# Nanobody substitutions against 4-carboxymuconolactone decarboxylase

The target is the enzyme 4-carboxymuconolactone decarboxylase, or possibly one domain of it. The site is a mostly helical surface with adjoining loops, mixing nonpolar and charged residues.

Target sequence: MPPPKRDRWRETVDRDRRASSTLLRVTQGNSTDDRPTTRAERYEHGRAVFGAVNEAAPGAIAEALADVSPELEHQISAWAYGEMYARPHLEPRDRQLVTLGMLAALGGCEAQLDIHVGTALDVGLTPREIVEALLQSAVYCGFPRALNATAVAKEVFGRRGLLPVE

Starting binder, a 122-residue nanobody: QVQLVESGGGLVQPGGSLRLSCAASGFTSDHVAMGWYRQAPGKQRELVARFASEDNINYADSVKGRFTISGDNAKNTVYLQMNSLKPEDTAVYYCNADEYDTERIFRYYDYWGQGTQVTVSS

Here is the predicted structure of the unmutated complex.
């Protein structure tokens, strides 16, 4: 099997200001003149918002759903990311905290929790902050759901070399 | 199958520079995210730099402004340029990659290199 071609790896100068400003710019968005109005434009905007958080995930999800429910992937990208996560007034990290609490409370969302714990780390949340959000969820969803969510977080932290939690 | 090979470590004086490279091979998809971690003796492994996208690169606070992550798609390689090195940067540096599964939704596989030693001392 030939080695896979990488998506866009480019030499990139990191700037804390630039990275944070870019995510904010994408999520607070477009002027009214730039707003996507077609289904295709909404999708491309959503893919850009999604990819700004995690470059590798959008394409993998699109490919995984392509032969069974491409519409589900479309809605994840265009609506969940392009219209909901792109809304102003909450920072990307704050949106992830809300998402983690909801997924923990639903239960049965361990795969989604795995990705979103990773995304939370990527947008600047610490392992301690993530653990605190999952702990707080127990007030409303009980110990079994909080334990299950915490177990997922532990697996993600372990894979990233972030244990023990400080 | 998947292999990550780090190189470029070594001994350097405080204030010096090193450039780490990680040569990657064996991925089955194009959906891979890469980063650098380090582990000093007796300490837990910590994130150094993670490339989530061109617009979302995370650096540890202790290295911001001094370290830069970059990549070369043609060589399937990720780099860490380390400038203004300090004794507290002494650690084993590991390359990491997450390969996202294109058949299992929300699944990915972690891969780690064997590590390269960076020592900063006078």
């Amino acid at each position: 099997m030939p080695p896979p071609k990488r998506d866009r790896w480019r030499e990139t100068v990191d700037r804390d200001r630039r990275a944070s400003s870019t995510l904010l710019r994408v999520t607070q968005g477009n002027s009214t003149d730039d707003r996507p109005t077609t289904r295709a434009e909404r999708y491309e905007h959503g893919r850009a918002v999604f990819g700004a958080v995690n470059e590798a995930a959008p394409g993998a999800i699109a490919e995984a759903l392509a032969d069974v429910s491409p519409e589900l992937e479309h809605q994840i990208s265009a609506w969940a990311y392009g219209e909901m996560y792109a809304r102003p007034h909450l920072e990307p990290r704050d949106r992830q905290l809300v998402t983690l609490g909801m997924l923990a409370a639903l239960g049965g969302c361990e795969a989604q929790l795995d990705i979103h714990v990773g995304t939370a780390l990527d947008v600047g949340l610490t392992p301690r902050e993530i653990v605190e959000a999952l702990l707080q969820s127990a007030v409303y969803c009980g110990f079994p759901r909080a334990l299950n969510a915490t177990a997922v977080a532990k697996e993600v932290f372990g894979r990233r070399g972030l244990l023990p939690v400080e | 199958q998947v292999q990550l090979v780090e190189s470029g470590g070594g001994l350097v004086q405080p204030g010096g520079s090193l450039r780490l490279s990680c040569a990657a091979s064996g991925f089955t998809s194009d959906h891979v995210a890469m980063g650098w971690y380090r582990q000093a003796p007796g300490k837990q492994r910590e994130l150094v730099a993670r490339f989530a996208s061109e617009d979302n690169i995370n650096y540890a606070d202790s290295v911001k402004g001094r370290f830069t992550i970059s990549g070369d798609n043609a060589k399937n390689t990720v780099y860490l340029q380390m400038n203004s090195l300090k004794p507290e940067d002494t650690a084993v540096y590991y390359c990491n990659a997450d390969e996202y599964d294109t058949e299992r939704i929300f699944r990915y596989y972690d891969y780690w290199g064997q590590g390269t030693q960076v020592t900063v001392s006078s």

All structures and binding outcomes here are computed, not measured. Residues are numbered sequentially along each chain, not by an antibody scheme, and CDR1 to CDR3 are the binder's variable loops. Each candidate modifies the working design, the best so far. Initially this is the starting binder, which cannot be placed reliably on the target.

Candidate 1. Were the binder to change phenylalanine 51 to histidine and alanine 52 to leucine in CDR2, and aspartate 110 to histidine in CDR3, the predicted result would be improved binding. A credible complex appears. His51 hydrogen-bonds to the backbone of target Arg8 and lies against target Trp9. Leu52 pairs backbones with target Glu55 and touches target Asp122, while His110 hydrogen-bonds to target Arg159. No substitution can be credited alone, and all three carry forward.

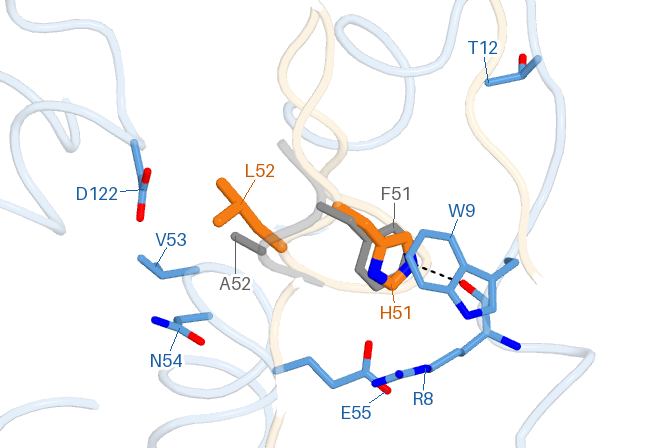
Alanine 52 to leucine and phenylalanine 51 to histidine, with old side chains gray, new ones orange, and target residues, including Arg8, Trp9, Glu55 and Asp122, blue. These views use one predicted model apiece and draw its polar contacts as dashes; the text goes by what most predictions agree on, which may be fewer bonds.

Candidate 2. Changing leucine 52 to threonine, aspartate 55 to threonine and tyrosine 100 to arginine brings a severe predicted impairment. In the working design, Leu52 meets target Glu55, Asp55 pairs backbones with target Ala19, and Tyr100 hydrogen-bonds to target Asn54. The candidate has no dependable placement and is dropped, with no single culprit identifiable.

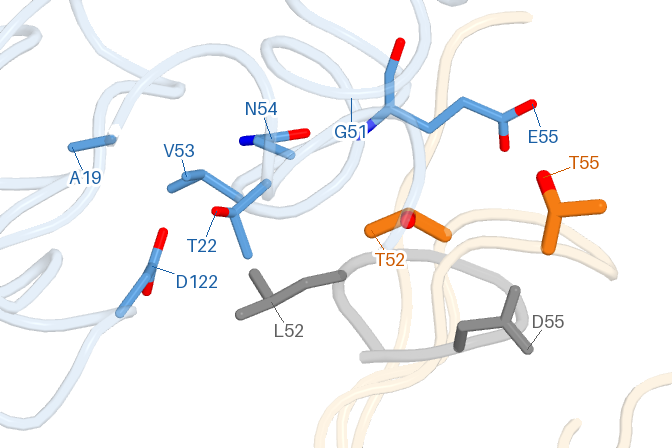
Leucine 52 and aspartate 55, each to threonine, near target Ala19, Thr22, Glu55 and Asp122.

Candidate 3. Relative to the working design, a binder with tyrosine 100 to asparagine in CDR3 is predicted to bind worse. Tyrosine hydrogen-bonds to target Asn54 and covers target Ala56, Ala57 and Ala60, whereas asparagine reaches only Ala60. The small alanines plausibly leave a surface best covered by a broad ring. Tyr100 stays.

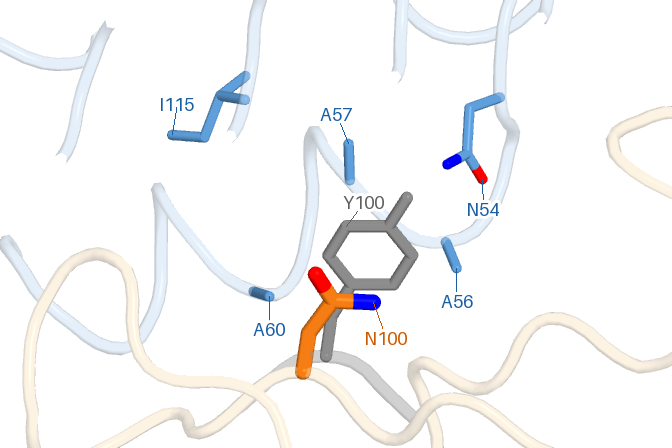
Tyrosine 100 to asparagine, beside target Asn54, Ala56, Ala57 and Ala60.

Candidate 4. Following the change of arginine 50 to tyrosine in CDR2, the complex shows greatly impaired predicted binding. Arg50 forms a salt bridge with target Asp122, despite the nearby positive charge of target Arg160. With neutral tyrosine, no convincing complex emerges, suggesting that the bridge outweighs that repulsion. Arg50 stays.

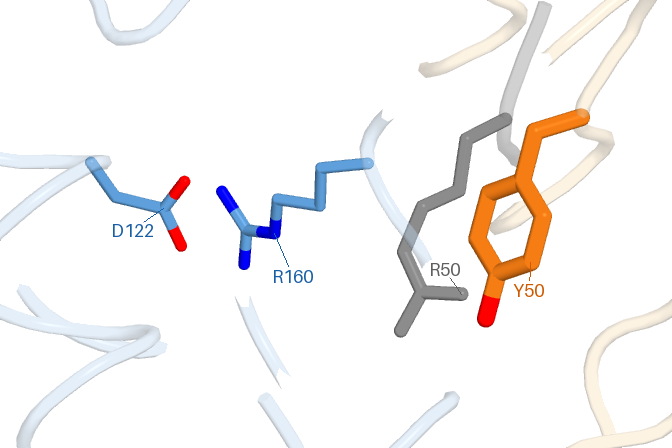
Arginine 50 to tyrosine, with target Asp122 and Arg160.

Candidate 5. With tyrosine 108 to lysine in CDR3, expected binding moves downward. Tyrosine hydrogen-bonds to target Asp114 and Arg159 and rests on target Ile115. Lysine keeps the packing but loses those bonds and brings a positive charge near target Arg160, a likely repulsion. Tyr108 stays.

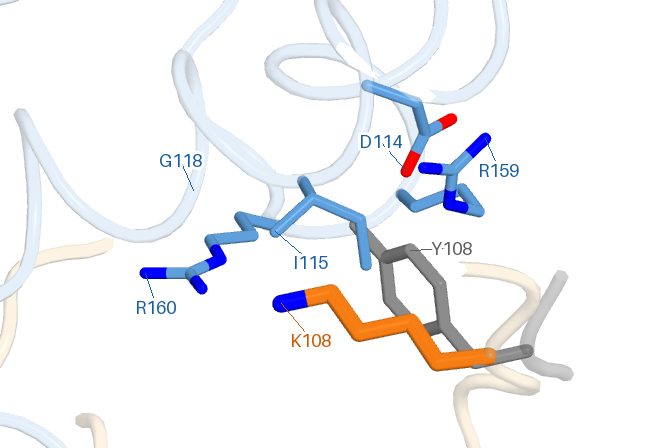
Tyrosine 108 to lysine, among target Asp114, Ile115, Arg159 and Arg160.

Candidate 6. Judged against the working design, the leucine 52 to lysine variant has a much looser predicted hold. Leucine sits against target Asp122, so lysine might seem a natural partner, yet the binder's placement becomes uncertain. This spot may prefer nonpolar packing to charge pairing. Leu52 stays.

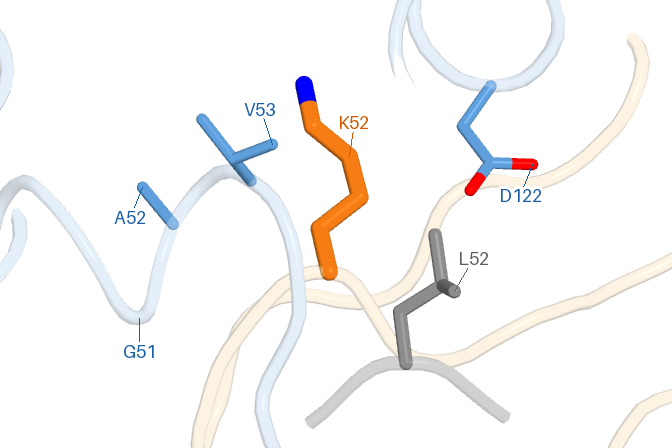
Leucine 52 to lysine, near target Gly51, Ala52, Val53 and Asp122.

Candidate 7. Were the binder to change aspartate 30 to methionine in CDR1, plus aspartate 101 to tyrosine and glutamate 103 to isoleucine in CDR3, the predicted result would be a large loss of binding. The original residues only graze target Lys5, Ala60 and Ala64, respectively. Such faint contacts do not explain why the candidate lacks a reliable placement. It is discarded.

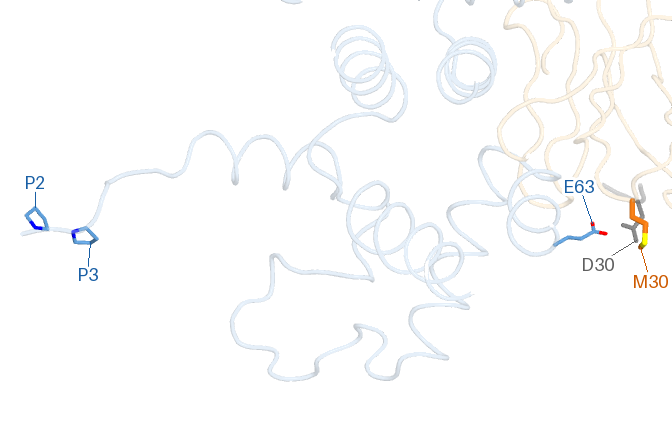
Aspartate 30 to methionine, with target Pro2, Pro3 and Glu63.

Candidate 8. Aspartate 98 to glutamate in CDR3 is a predicted improvement. Aspartate hardly reaches target Arg160, while glutamate forms a salt bridge with it, presumably because an extra methylene carries the charge farther. Although binder Phe106 loses contact with target Ile61, Glu98 joins the working design.

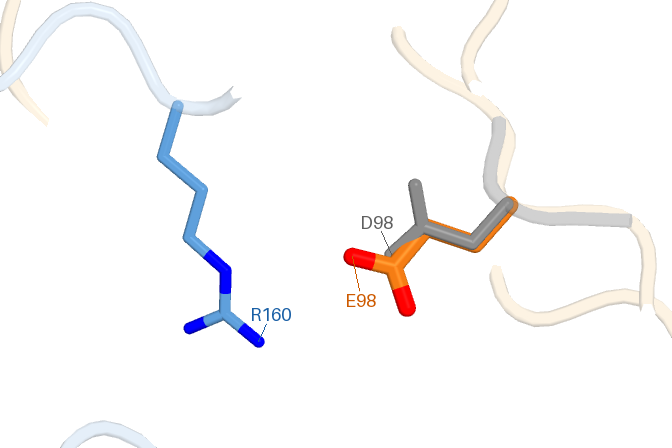
Aspartate 98 to glutamate, beside target Arg160.

Candidate 9. Relative to the working design, a binder with tyrosine 108 to aspartate is predicted to bind worse. Aspartate gains a salt bridge with target Arg159, but gives up the ring's packing against target Asp114 and Ile115 and sits near the like charge of Asp114. Since lysine also fares worse, this patch of mixed charge seems to prefer neutral tyrosine, which stays.

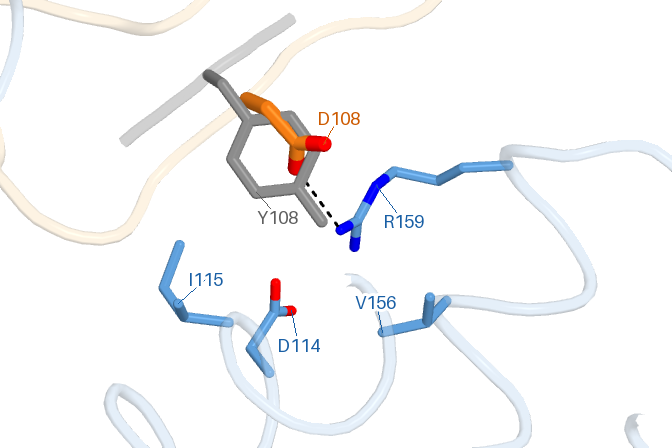
Tyrosine 108 to aspartate, among target Asp114, Ile115, Val156 and Arg159.

Candidate 10. Following the change of isoleucine 105 to tyrosine in CDR3, the complex shows sharply impaired predicted binding. Isoleucine nestles against target Ala64 and Leu65, whereas the tyrosine variant finds no trustworthy placement. A larger ring with a polar tip may fit this nonpolar patch poorly. Ile105 stays.

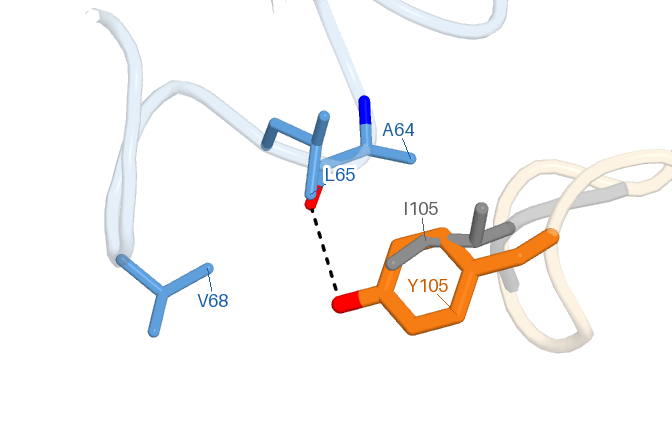
Isoleucine 105 to tyrosine, near target Ala64, Leu65 and Val68.

Candidate 11. With histidine 51 to phenylalanine, a reversion, expected binding stays about level. The binder shifts, but either ring lies against target Trp9, suggesting that histidine's polarity matters little here. The working design keeps His51.

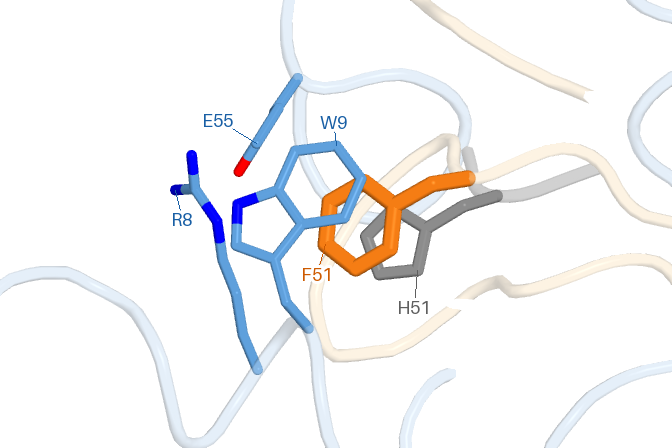
Histidine 51 to phenylalanine, near target Arg8, Trp9 and Glu55.

Candidate 12. Judged against the working design, the serine 53 to aspartate variant has a looser predicted hold. This CDR2 serine hydrogen-bonds to the backbone of target Ala52, whereas aspartate merely rests against target Gly51 and Ala52. The binder moves, gaining some contacts but losing the bond from its Asn56 to target Val53. Aspartate probably cannot replace serine as a hydrogen-bond donor. Ser53 stays.

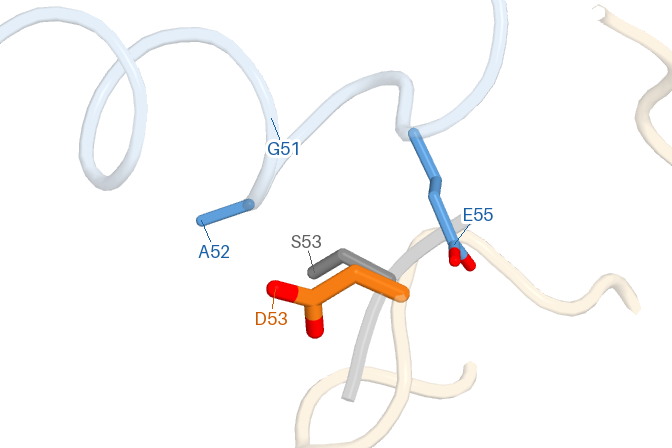
Serine 53 to aspartate near target Gly51, Ala52 and Glu55, with the old binder overlaid on the new pose.

Candidate 13. Were the binder to change asparagine 56 to histidine in CDR2, the predicted result would be improved binding. Asparagine hydrogen-bonds to the backbone of target Val53. Histidine keeps that bond, adds others to the backbones of target Ala52 and Asp122, and presses against target Val53 and Asp122, its polar ring apparently bridging these segments. Binder Glu54 also gains a salt bridge with target Arg10. His56 carries forward.

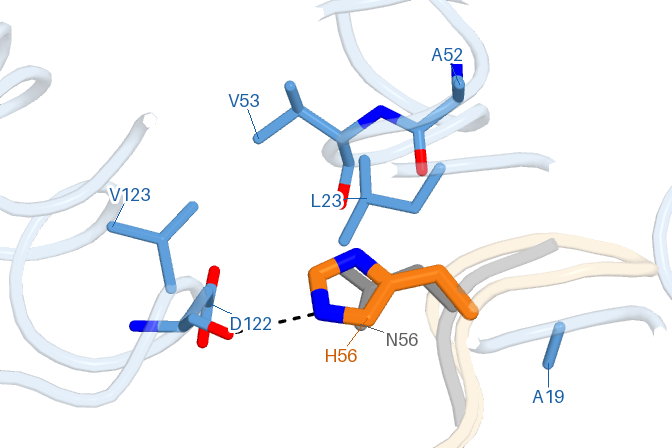
Asparagine 56 to histidine, among target Ala52, Val53 and Asp122.

Candidate 14. Alanine 33 to isoleucine in CDR1 is a predicted improvement. Alanine scarcely reaches target Asn54 and Ala56, while isoleucine fits against both, plausibly filling a gap. Ile33 is kept, even though binder Glu54 loses its bridge to target Arg10.

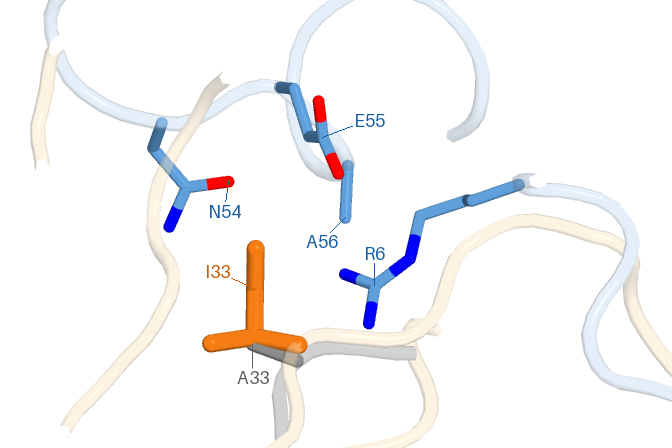
Alanine 33 to isoleucine, beside target Asn54, Glu55 and Ala56.

Candidate 15. Relative to the working design, a binder with arginine 50 to lysine, aspartate 55 to threonine and glutamate 103 to lysine is predicted to bind better. Lys50 preserves the bridge to target Asp122, Thr55 eases away from target Thr22, and position 103 still only brushes target Ala64. As the binder shifts, its His31 gains a hydrogen bond to the backbone of target Ala56 and its Arg45 meets target Gly161, though its Tyr108 loses the bond to target Arg159. The gain cannot be assigned to any one substitution, and all three carry forward.

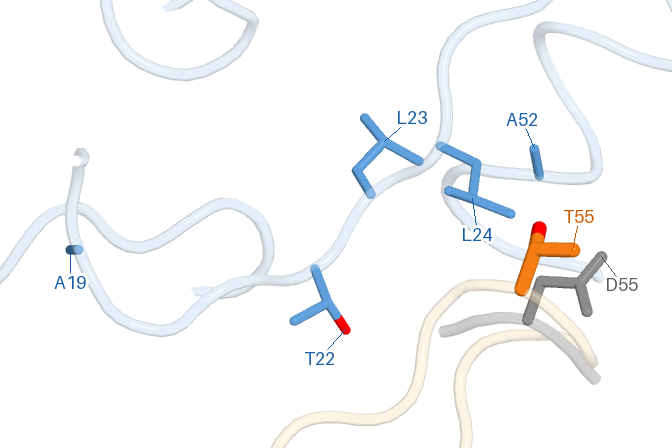
Aspartate 55 to threonine, near target Ala19, Thr22 and Ala52.

Candidate 16. With serine 53 to lysine, expected binding moves steeply downward. The serine bond to target Ala52 gives way to contacts with target Glu55, and the displaced binder loses the backbone pairing between its Leu52 and that glutamate. Together with the aspartate result, this suggests a need for a small hydrogen-bond donor. Ser53 stays.

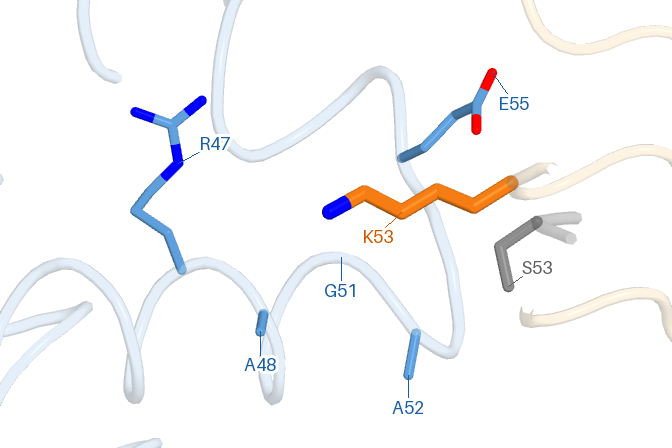
Serine 53 to lysine, near target Gly51, Ala52 and Glu55.

Candidate 17. Following the changes of leucine 52 to phenylalanine, asparagine 58 to alanine and tyrosine 108 to glycine, predicted binding falls sharply. Phe52 retains leucine's contacts. Ala58 touches target Trp9 but loses asparagine's bond to the backbone of target Asp122, and Gly108 gives up target Asp114 and Ile115. The binder shifts, breaking its Lys50 salt bridge. The removed side chains plausibly matter, but none is isolated, and the candidate is dropped.

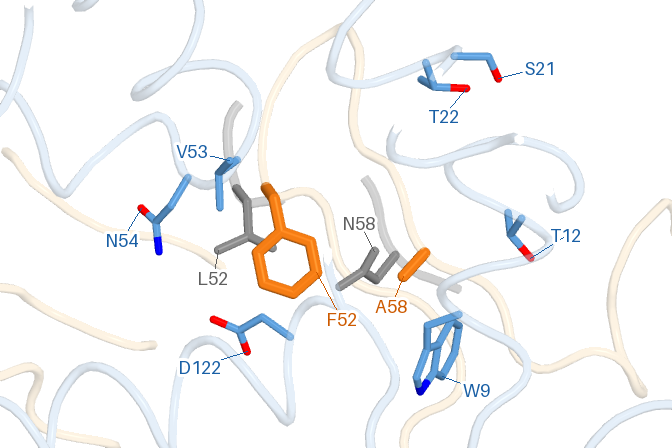
Leucine 52 to phenylalanine and asparagine 58 to alanine, near target Trp9, Val53 and Asp122.

Candidate 18. Judged against the working design, the variant with isoleucine 33 to leucine, leucine 52 to lysine and phenylalanine 106 to tryptophan has a far looser predicted hold. Leu33 and Lys52 keep their predecessors' contacts, and Trp106 still meets target Ile61, Ala111 and Ile115, though not Gln112. In the shifted complex, Lys52 engages target Val53 and the Asp122 backbone, while binder His56 loses its bonds to both. Lysine is a suspect, given candidate 6, but the other substitutions may contribute. None is kept.

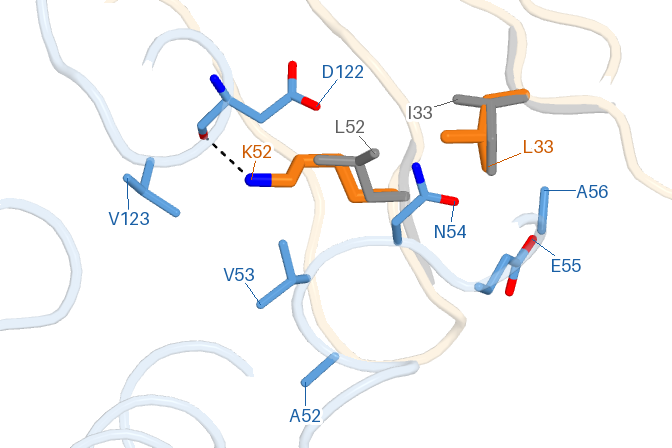
Leucine 52 to lysine and isoleucine 33 to leucine near target Val53, Asn54, Ala56 and Asp122, with the old binder overlaid on the new pose.

The best design is candidate 15, which is placed confidently and predicted to bind far better than the start.

Final sequence: QVQLVESGGGLVQPGGSLRLSCAASGFTSDHVIMGWYRQAPGKQRELVAKHLSETHINYADSVKGRFTISGDNAKNTVYLQMNSLKPEDTAVYYCNAEEYDTKRIFRYYHYWGQGTQVTVSS

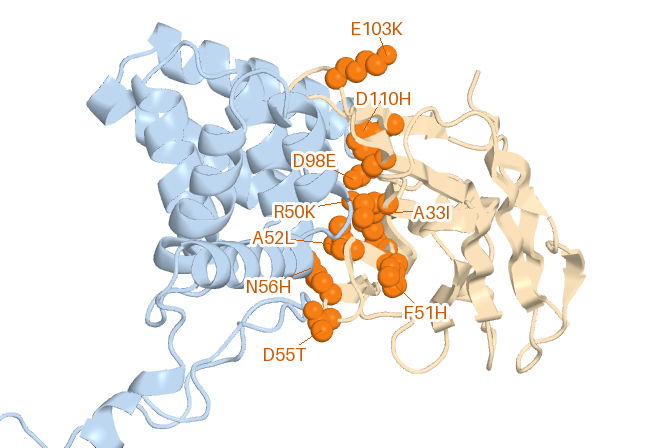
The final complex, with the target pale blue, the binder pale orange, and side chains that differ from the start as orange spheres.

The predictions favor a CDR2 fitted closely against target residues 52 to 55 and Asp122. On the binder, that means a positive charge at 50, leucine at 52, a small hydrogen-bond donor at 53 and histidine at 56, while either tested ring serves at 51. In CDR1, they prefer isoleucine to alanine at 33. In CDR3, they favor glutamate at 98 to reach target Arg160, tyrosines at 100 and 108 that combine packing with hydrogen bonding, and isoleucine at 105 against target Ala64 and Leu65.

They disfavor tyrosine at binder positions 50 and 105, lysine at 52, shrinking the ring at 100 to asparagine, and either charge at 53 or 108. A nearby opposite charge on this target appears to be insufficient reason to give up a side chain that already fits.